Substitutions in a minibinder against Rrp4

A phenylalanine on a loop, with a proline beside it and a histidine close by, marks this site on the target, exosome complex component Rrp4. The binder is an 80-residue helical miniprotein. All structures and effects on binding here are computed rather than measured, so they may be mistaken.

Target sequence: MDKKEKKNIEKDEEINVEEKTNPEEIEQDRKIVVPGEVIESGSDFLPGEGTRREGKEIVSMRFGLLDMNDKLIKVIPLSGAYVPRPGNVVIGHVYDMTFNGWLIDIASPFNSFLSAMEVGRFVNKNDLSETLNFRDIVVAKIKDIKSRGIDLTMRERGLKRLEGGMLIRINSAKVPRVIGKAGSMVSMLKQETGTNIIVGQNGIIWIGAEDVENELLAKKAIEFIANKPFIHGLTELVKKFLEDEKKKMKITIKPIGPTTEEN

Starting binder: MTEEEMAEFLIEQLAIGLDEENARKFVEYYRSKGGKLTLEDIREFLNKNLDDEEKENFYFEVLMLLGEEDKALFRRYFGR

The predicted pose of the binder on its target:
Amino acid sequence: MDKKEKKNIEKDEEINVEEKTNPEEIEQDRKIVVPGEVIESGSDFLPGEGTRREGKEIVSMRFGLLDMNDKLIKVIPLSGAYVPRPGNVVIGHVYDMTFNGWLIDIASPFNSFLSAMEVGRFVNKNDLSETLNFRDIVVAKIKDIKSRGIDLTMRERGLKRLEGGMLIRINSAKVPRVIGKAGSMVSMLKQETGTNIIVGQNGIIWIGAEDVENELLAKKAIEFIANKPFIHGLTELVKKFLEDEKKKMKITIKPIGPTTEEN
Amino acid sequence: MTEEEMAEFLIEQLAIGLDEENARKFVEYYRSKGGKLTLEDIREFLNKNLDDEEKENFYFEVLMLLGEEDKALFRRYFGR
Repeated sequence: MDKKEKKNIEKDEEINVEEKTNPEEIEQDRKIVVPGEVIESGSDFLPGEGTRREGKEIVSMRFGLLDMNDKLIKVIPLSGAYVPRPGNVVIGHVYDMTFNGWLIDIASPFNSFLSAMEVGRFVNKNDLSETLNFRDIVVAKIKDIKSRGIDLTMRERGLKRLEGGMLIRINSAKVPRVIGKAGSMVSMLKQETGTNIIVGQNGIIWIGAEDVENELLAKKAIEFIANKPFIHGLTELVKKFLEDEKKKMKITIKPIGPTTEEN
Repeated sequence: MTEEEMAEFLIEQLAIGLDEENARKFVEYYRSKGGKLTLEDIREFLNKNLDDEEKENFYFEVLMLLGEEDKALFRRYFGR
């Protein structure tokens, strides 16, 4: 009975293991480093992002994954990958259509689906592209999370297709400070830049204005906020940053009229 | 979310958000605990190394990221 059969079974198991261990499915041997950890020593190594030189040594400045490319040493921060939660308002784009709705990319590892029944207005079921088409940008809310994926809705005020403007992406962990307590930061940004801003909790942010220069100012301010550690007086720093950038860009901001506020 | 999952989430949020000086202190603390922190360990670090404004900003940002079912666990260890 059966060394031959046992060998064949072991071979099949080994083949299956190798297929599941291909580099794209399993993280390679990536080293997690901590702030202050010595990574390499020697003058022929160069400190990149997330590292600095201390004497002959290159040390990590943050928690992260070691990324060594030839002589350049980087520490990539542990990403706070977006963790979807019911009730989150997200921004995404249509990447596929089914017979009864749309698949939306919300920068999440999970599939996200918007049913035609969740649009909140008439949908021509014979031609879903009349309502939403490929690459359309939408503001939606996570209704439910199931093992098969995320169910979205657009049945609430402020959930809609977006046109024009620009999209930017920040680490979703920084979204709370961009919004601020009671929306105070995002409200200040809209006022100071003359833009409409919709902040997806997935870290995707839409900025719209008549003038692209206003959109660029808002983008710079949001990126400034997202790149700060925990600090005192962030609002005052942002106001000063905006003041300085307006001078550099030589722009004057006109107030947004009250009837054009969205969000 | 379990206490252990919450602790790992908070370690990640601190790694993202601490400045260089406090990140160095956090690493020393993390290593002194054998490379594993409880929620009580994290609370102790915050109380020793961050002032009230920095802690309140951290609490606000974490609470905004957490689902409702997890906020009670966080509040039990970190207060209002």

Each set of substitutions is made in the working design, the best binder so far by prediction.

Design 1. What do E12K and G17S, both in helix 1, do to the starting binder? Prediction: they make a better predicted binder, which becomes the working design. K12 rests against target L78, which the glutamate only grazed. S17 keeps glycine's backbone hydrogen bond to target F230 and adds packing there. Nearby, binder Q13 and I16 gain hydrogen bonds to target A173 and K174, suggesting a better-seated helix, though neither substitution can be credited alone.

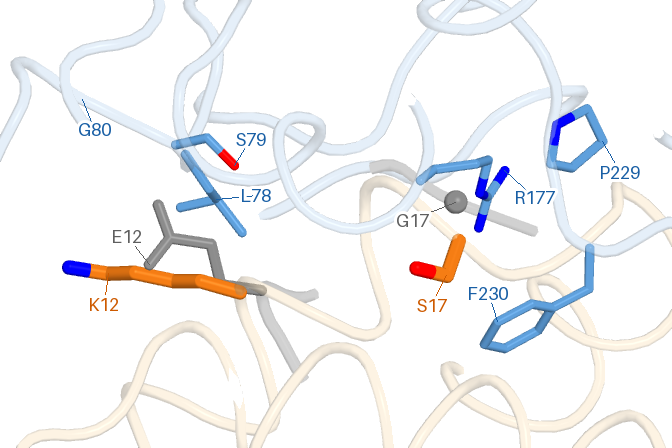
G17S and E12K near target L78 and F230, with old side chains gray, new ones orange and target residues blue. Only one of the repeated predictions is pictured each time, with dashes for its possible hydrogen bonds; the text counts only contacts that most of the models share.

Design 2. How do Q13I and S17L fare in the same helix? Prediction: the result is a poorer predicted binder and is dropped. Isoleucine cannot make glutamine's side-chain hydrogen bond to target A173. L17 keeps its hold on target F230 and reaches K174, but binder I16 loses its contacts with that lysine, perhaps crowded by the leucine.

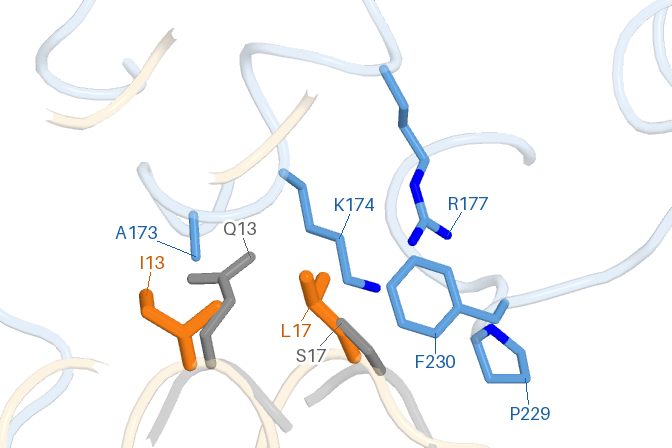
S17L and Q13I beside target A173, K174 and F230.

Design 3. What follows from E5Q and E8F in helix 1, with M64F in helix 4? Prediction: a better predicted binder emerges, and all three are carried forward. Neither glutamate had a steady partner, whereas Q5 meets target Q28, and F8 lies across target E27, Q28, I32 and L65. F64 retains methionine's contacts with target P176 and I179 and adds V175 and Q201. The two rings plausibly bury more surface, but their shares cannot be separated.

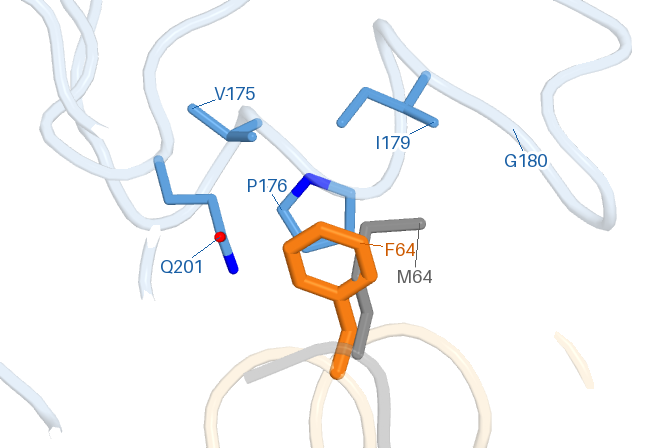
M64F among target V175, P176, I179 and Q201.

Design 4. What if the loop substitutions D19F and G67W accompany F26V in helix 2? Prediction: this is a far poorer predicted binder, so design 3 stands. F19 touches target P229 as the aspartate did, and W67 gains target R85 and P86. However, the smaller V26 loses target F63, the binder shifts, and its F8 gives up most of its partners. These losses may outweigh the new packing.

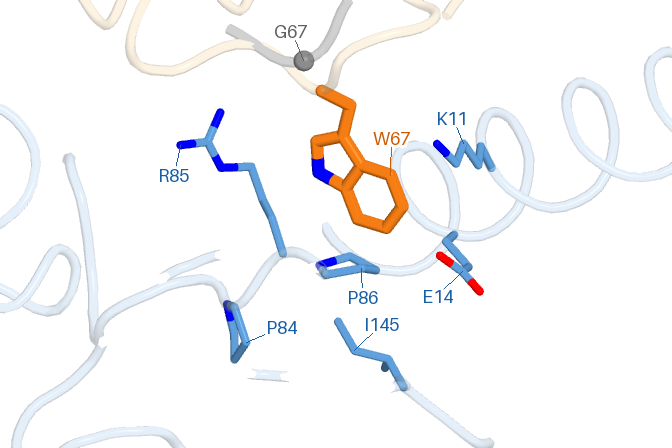
G67W near target P84, R85 and P86.

Design 5. What is the effect of V27A in helix 2 and L65H in helix 4? Prediction: the pair yields a poorer predicted binder and is not kept. A27 still meets target V34 and adds F63. H65 preserves the backbone hydrogen bond to target R85 and the contact with P176, but loses A173. A polar ring may suit that nonpolar patch less than leucine does.

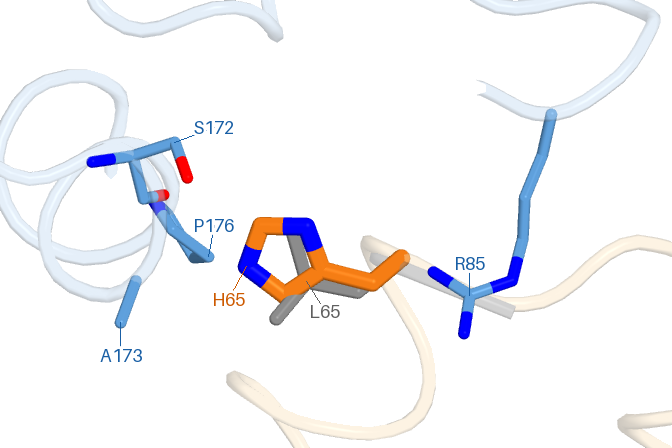
L65H beside target R85, A173 and P176.

Design 6. How do K12W, R31Y and F64L, in helices 1, 2 and 4, act together? Prediction: they give a much poorer predicted binder and are discarded. W12 spreads over target F63, L78 and S79 but forfeits the salt bridge to E27. Y31 loses arginine's hydrogen bonds to the target backbone at P35 and G36, and L64 keeps only target P176. Binder F8 also loses packing, so the damage is probably spread across the interface.

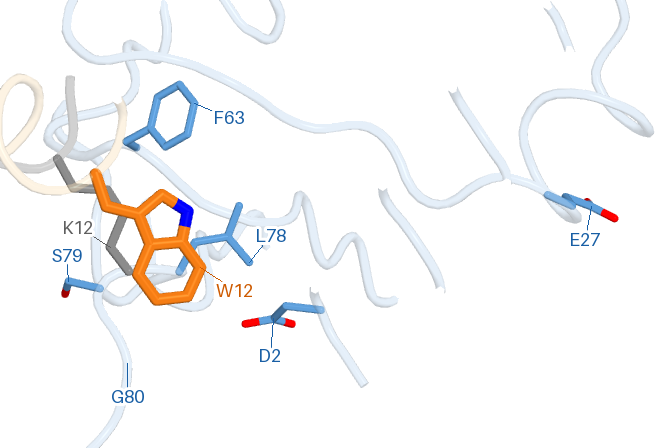
K12W near target E27, F63, L78 and S79.

Design 7. What comes of E4Q and Q13F in helix 1? Prediction: the variant is a comparable predicted binder, and the working design stays. Position 4 only brushes target Q28 with either side chain. F13 trades the hydrogen bond to target A173 for packing against F230, and this meeting of aromatic residues may offset the loss.

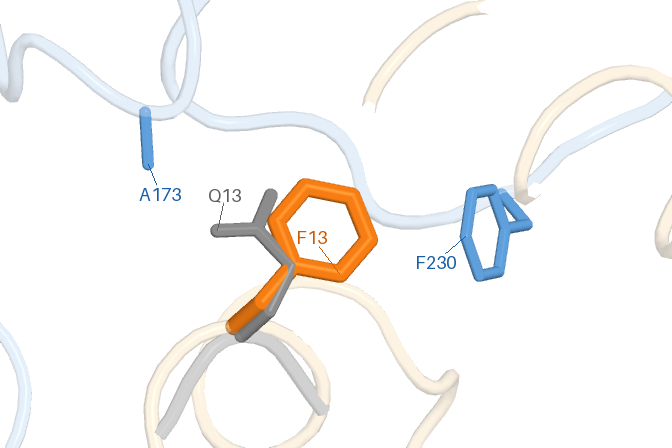
Q13F with target A173 and F230.

Design 8. Where do A15M in helix 1 and E61W in helix 4 lead? Prediction: they lead to a poorer predicted binder, which is set aside. M15 keeps target F63 and adds L78. W61 covers target P176, R177 and F230, but cannot form glutamate's salt bridge with R177. Pairing that positive charge may matter more than extra packing, although the methionine could also be responsible.

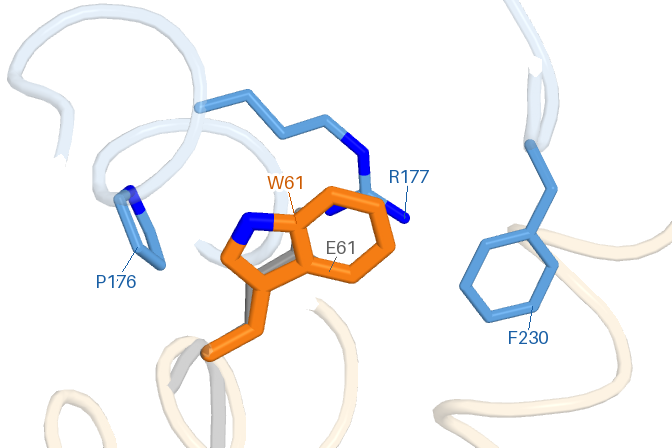
E61W beside target P176, R177 and F230.

Design 9. What happens when helix 4 carries F60W and F64N? Prediction: a poorer predicted binder results, and neither is retained. W60 meets target P176, G180 and K181 just as phenylalanine did. The small, polar N64 keeps target P176 but leaves V175, I179 and Q201, making it the likelier cause.

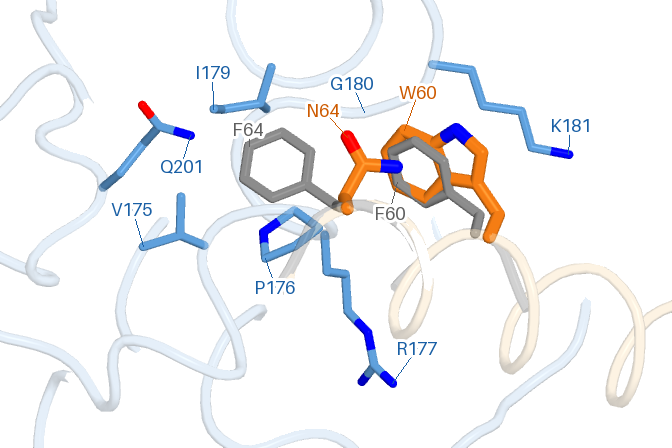
F60W and F64N near target V175, P176, I179 and K181.

Design 10. How does the binder respond to L18N and D51Y in its loops? Prediction: it becomes a far poorer predicted binder, leaving design 3 in place. Position 18 skims target P229 either way, while Y51 loses aspartate's hydrogen bond and packing with target H232. Farther off, binder F8 loses some packing and K12 its salt bridge. The local contacts alone do not explain so large a drop.

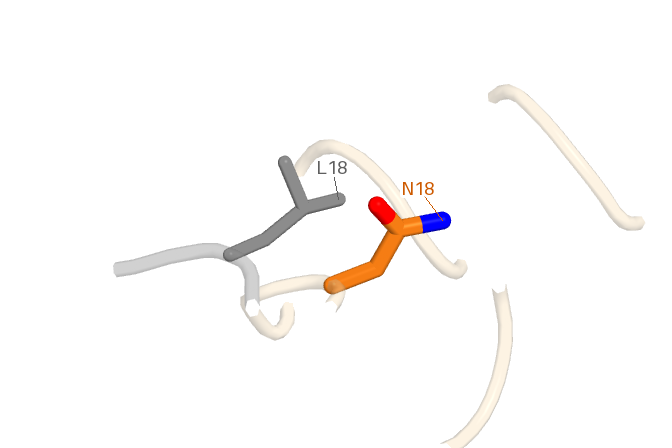
L18N, with no target residue close enough to be drawn.

Design 11. What about D19S in a loop and F58L in helix 4? Prediction: this is a better predicted binder and the new working design. Both positions actually lose contact: S19 only grazes target P229 and F230, and L58 no longer rests on F230. Meanwhile, the backbones of binder S17 and L18 gain hydrogen bonds to target R177 and F230, respectively, and binder E53 settles against F230. Smaller side chains may let the neighbouring backbone fit more closely.

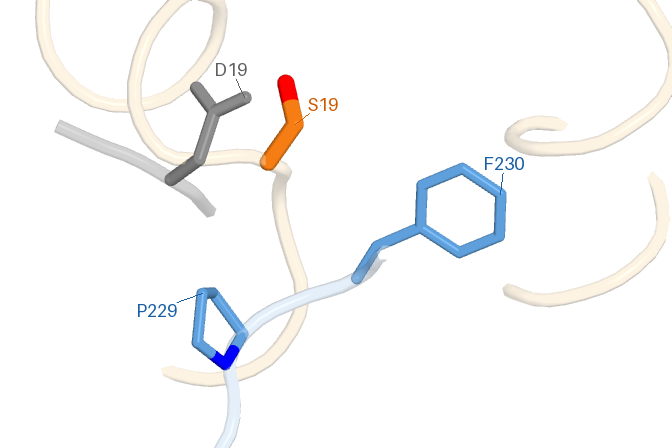
D19S near target P229 and F230.

Design 12. What do F8I and Q13M in helix 1 do alongside R31L in helix 2? Prediction: the three produce a much poorer predicted binder, and design 11 remains. I8 loses the ring's contacts with target E27, Q28 and I32, and M13 lacks the hydrogen bond to target A173. L31 lets go of target V34, P35 and G36. These nonpolar replacements seem to lack the reach or hydrogen-bonding groups of the originals.

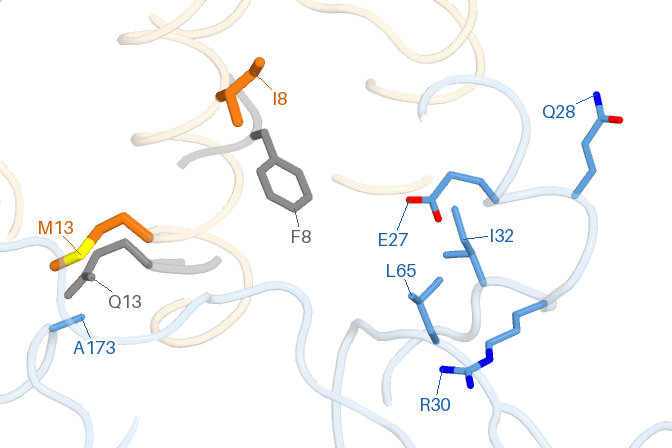
F8I and Q13M with target E27, Q28, I32 and A173.

Design 13. How do K12R in helix 1 and Y30F in helix 2 compare with the working design? Prediction: they make an essentially equal predicted binder and are not adopted. R12 stays on target L78, exchanging the E27 salt bridge for a hydrogen bond to the L78 backbone. F30 keeps target I32 and V34 and adds F63, suggesting that the ring matters more than tyrosine's hydroxyl.

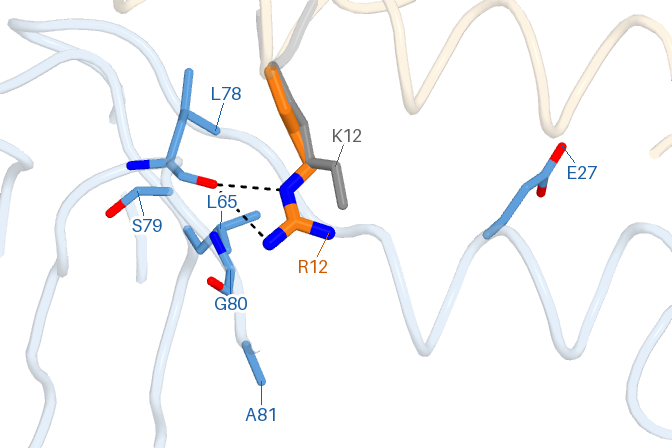
K12R near target E27 and L78.

Design 14. What results from M1Q at the amino terminus, I16F in helix 1 and E61Y in helix 4? Prediction: the variant is a far poorer predicted binder and is dropped. It cannot be placed reliably on the target, so its contacts are unknown. Previously, M1 only brushed target R85, I16 lay against target K174, and E61 paired with target R177. Added bulk or lost charge pairing could be responsible.

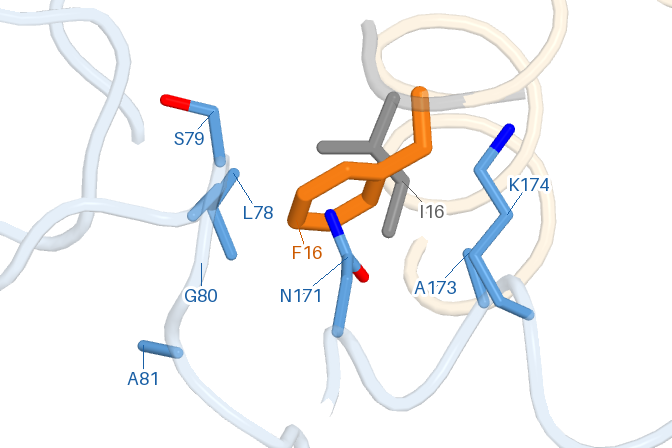
I16F near target L78, A173 and K174.

Design 15. What is expected of Q13K in helix 1, E53S in helix 4 and L66E in the following loop? Prediction: together they make a much poorer predicted binder, and none is kept. The modelled placement is too uncertain to show why. In the working design, Q13 bonds to target A173, E53 lies against target F230 and H232, and L66 skims target R85. Serine may be too short to replace E53, and lysine may sit poorly near target K174 and R177.

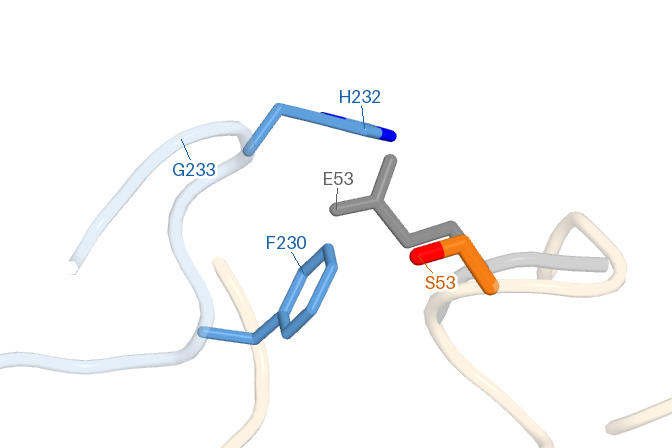
E53S laid onto the working design's pose, near target F230, H232 and G233.

The best overall is design 11, which carries E5Q, E8F, E12K, G17S, D19S, F58L and M64F. It is a far better predicted binder than the start, with a confidently modelled interface.

Final binder: MTEEQMAFFLIKQLAISLSEENARKFVEYYRSKGGKLTLEDIREFLNKNLDDEEKENLYFEVLFLLGEEDKALFRRYFGR

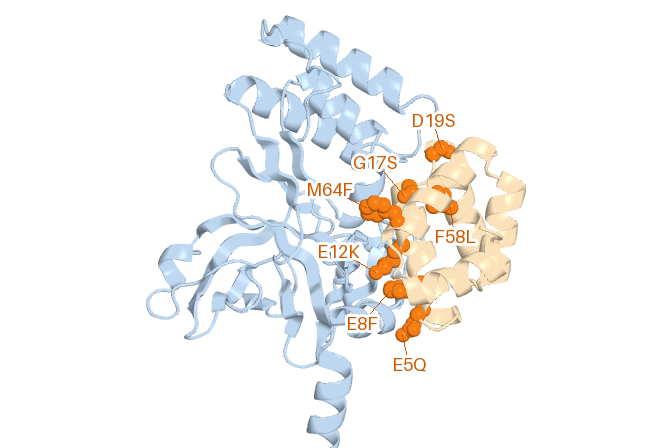
The final complex, with the target pale blue, the binder pale orange and side chains that differ from the start as orange spheres.

Against Rrp4, the predictions favor aromatic rings at binder position 8, by target I32, and position 64, by target V175, P176 and I179. They also favor keeping rings at binder 26 and 30 for target F63, I32 and V34, and leucine at binder 65 for target A173 and P176. Around target F230, they favor backbone hydrogen bonds from binder 17 and 18, with serines at 17 and 19 and leucine at 58.

The preferred polar contacts pair binder E61 with target R177, binder D51 with target H232, and binder R31 with the target backbone at P35. Binder 12 appears to accept either lysine or arginine against target L78. Since every substitution comes with others, these preferences are inferences. The predictions argue against shrinking the rings at 8, 26 and 64, and against trading charged partners for bulky aromatics, even where those add packing.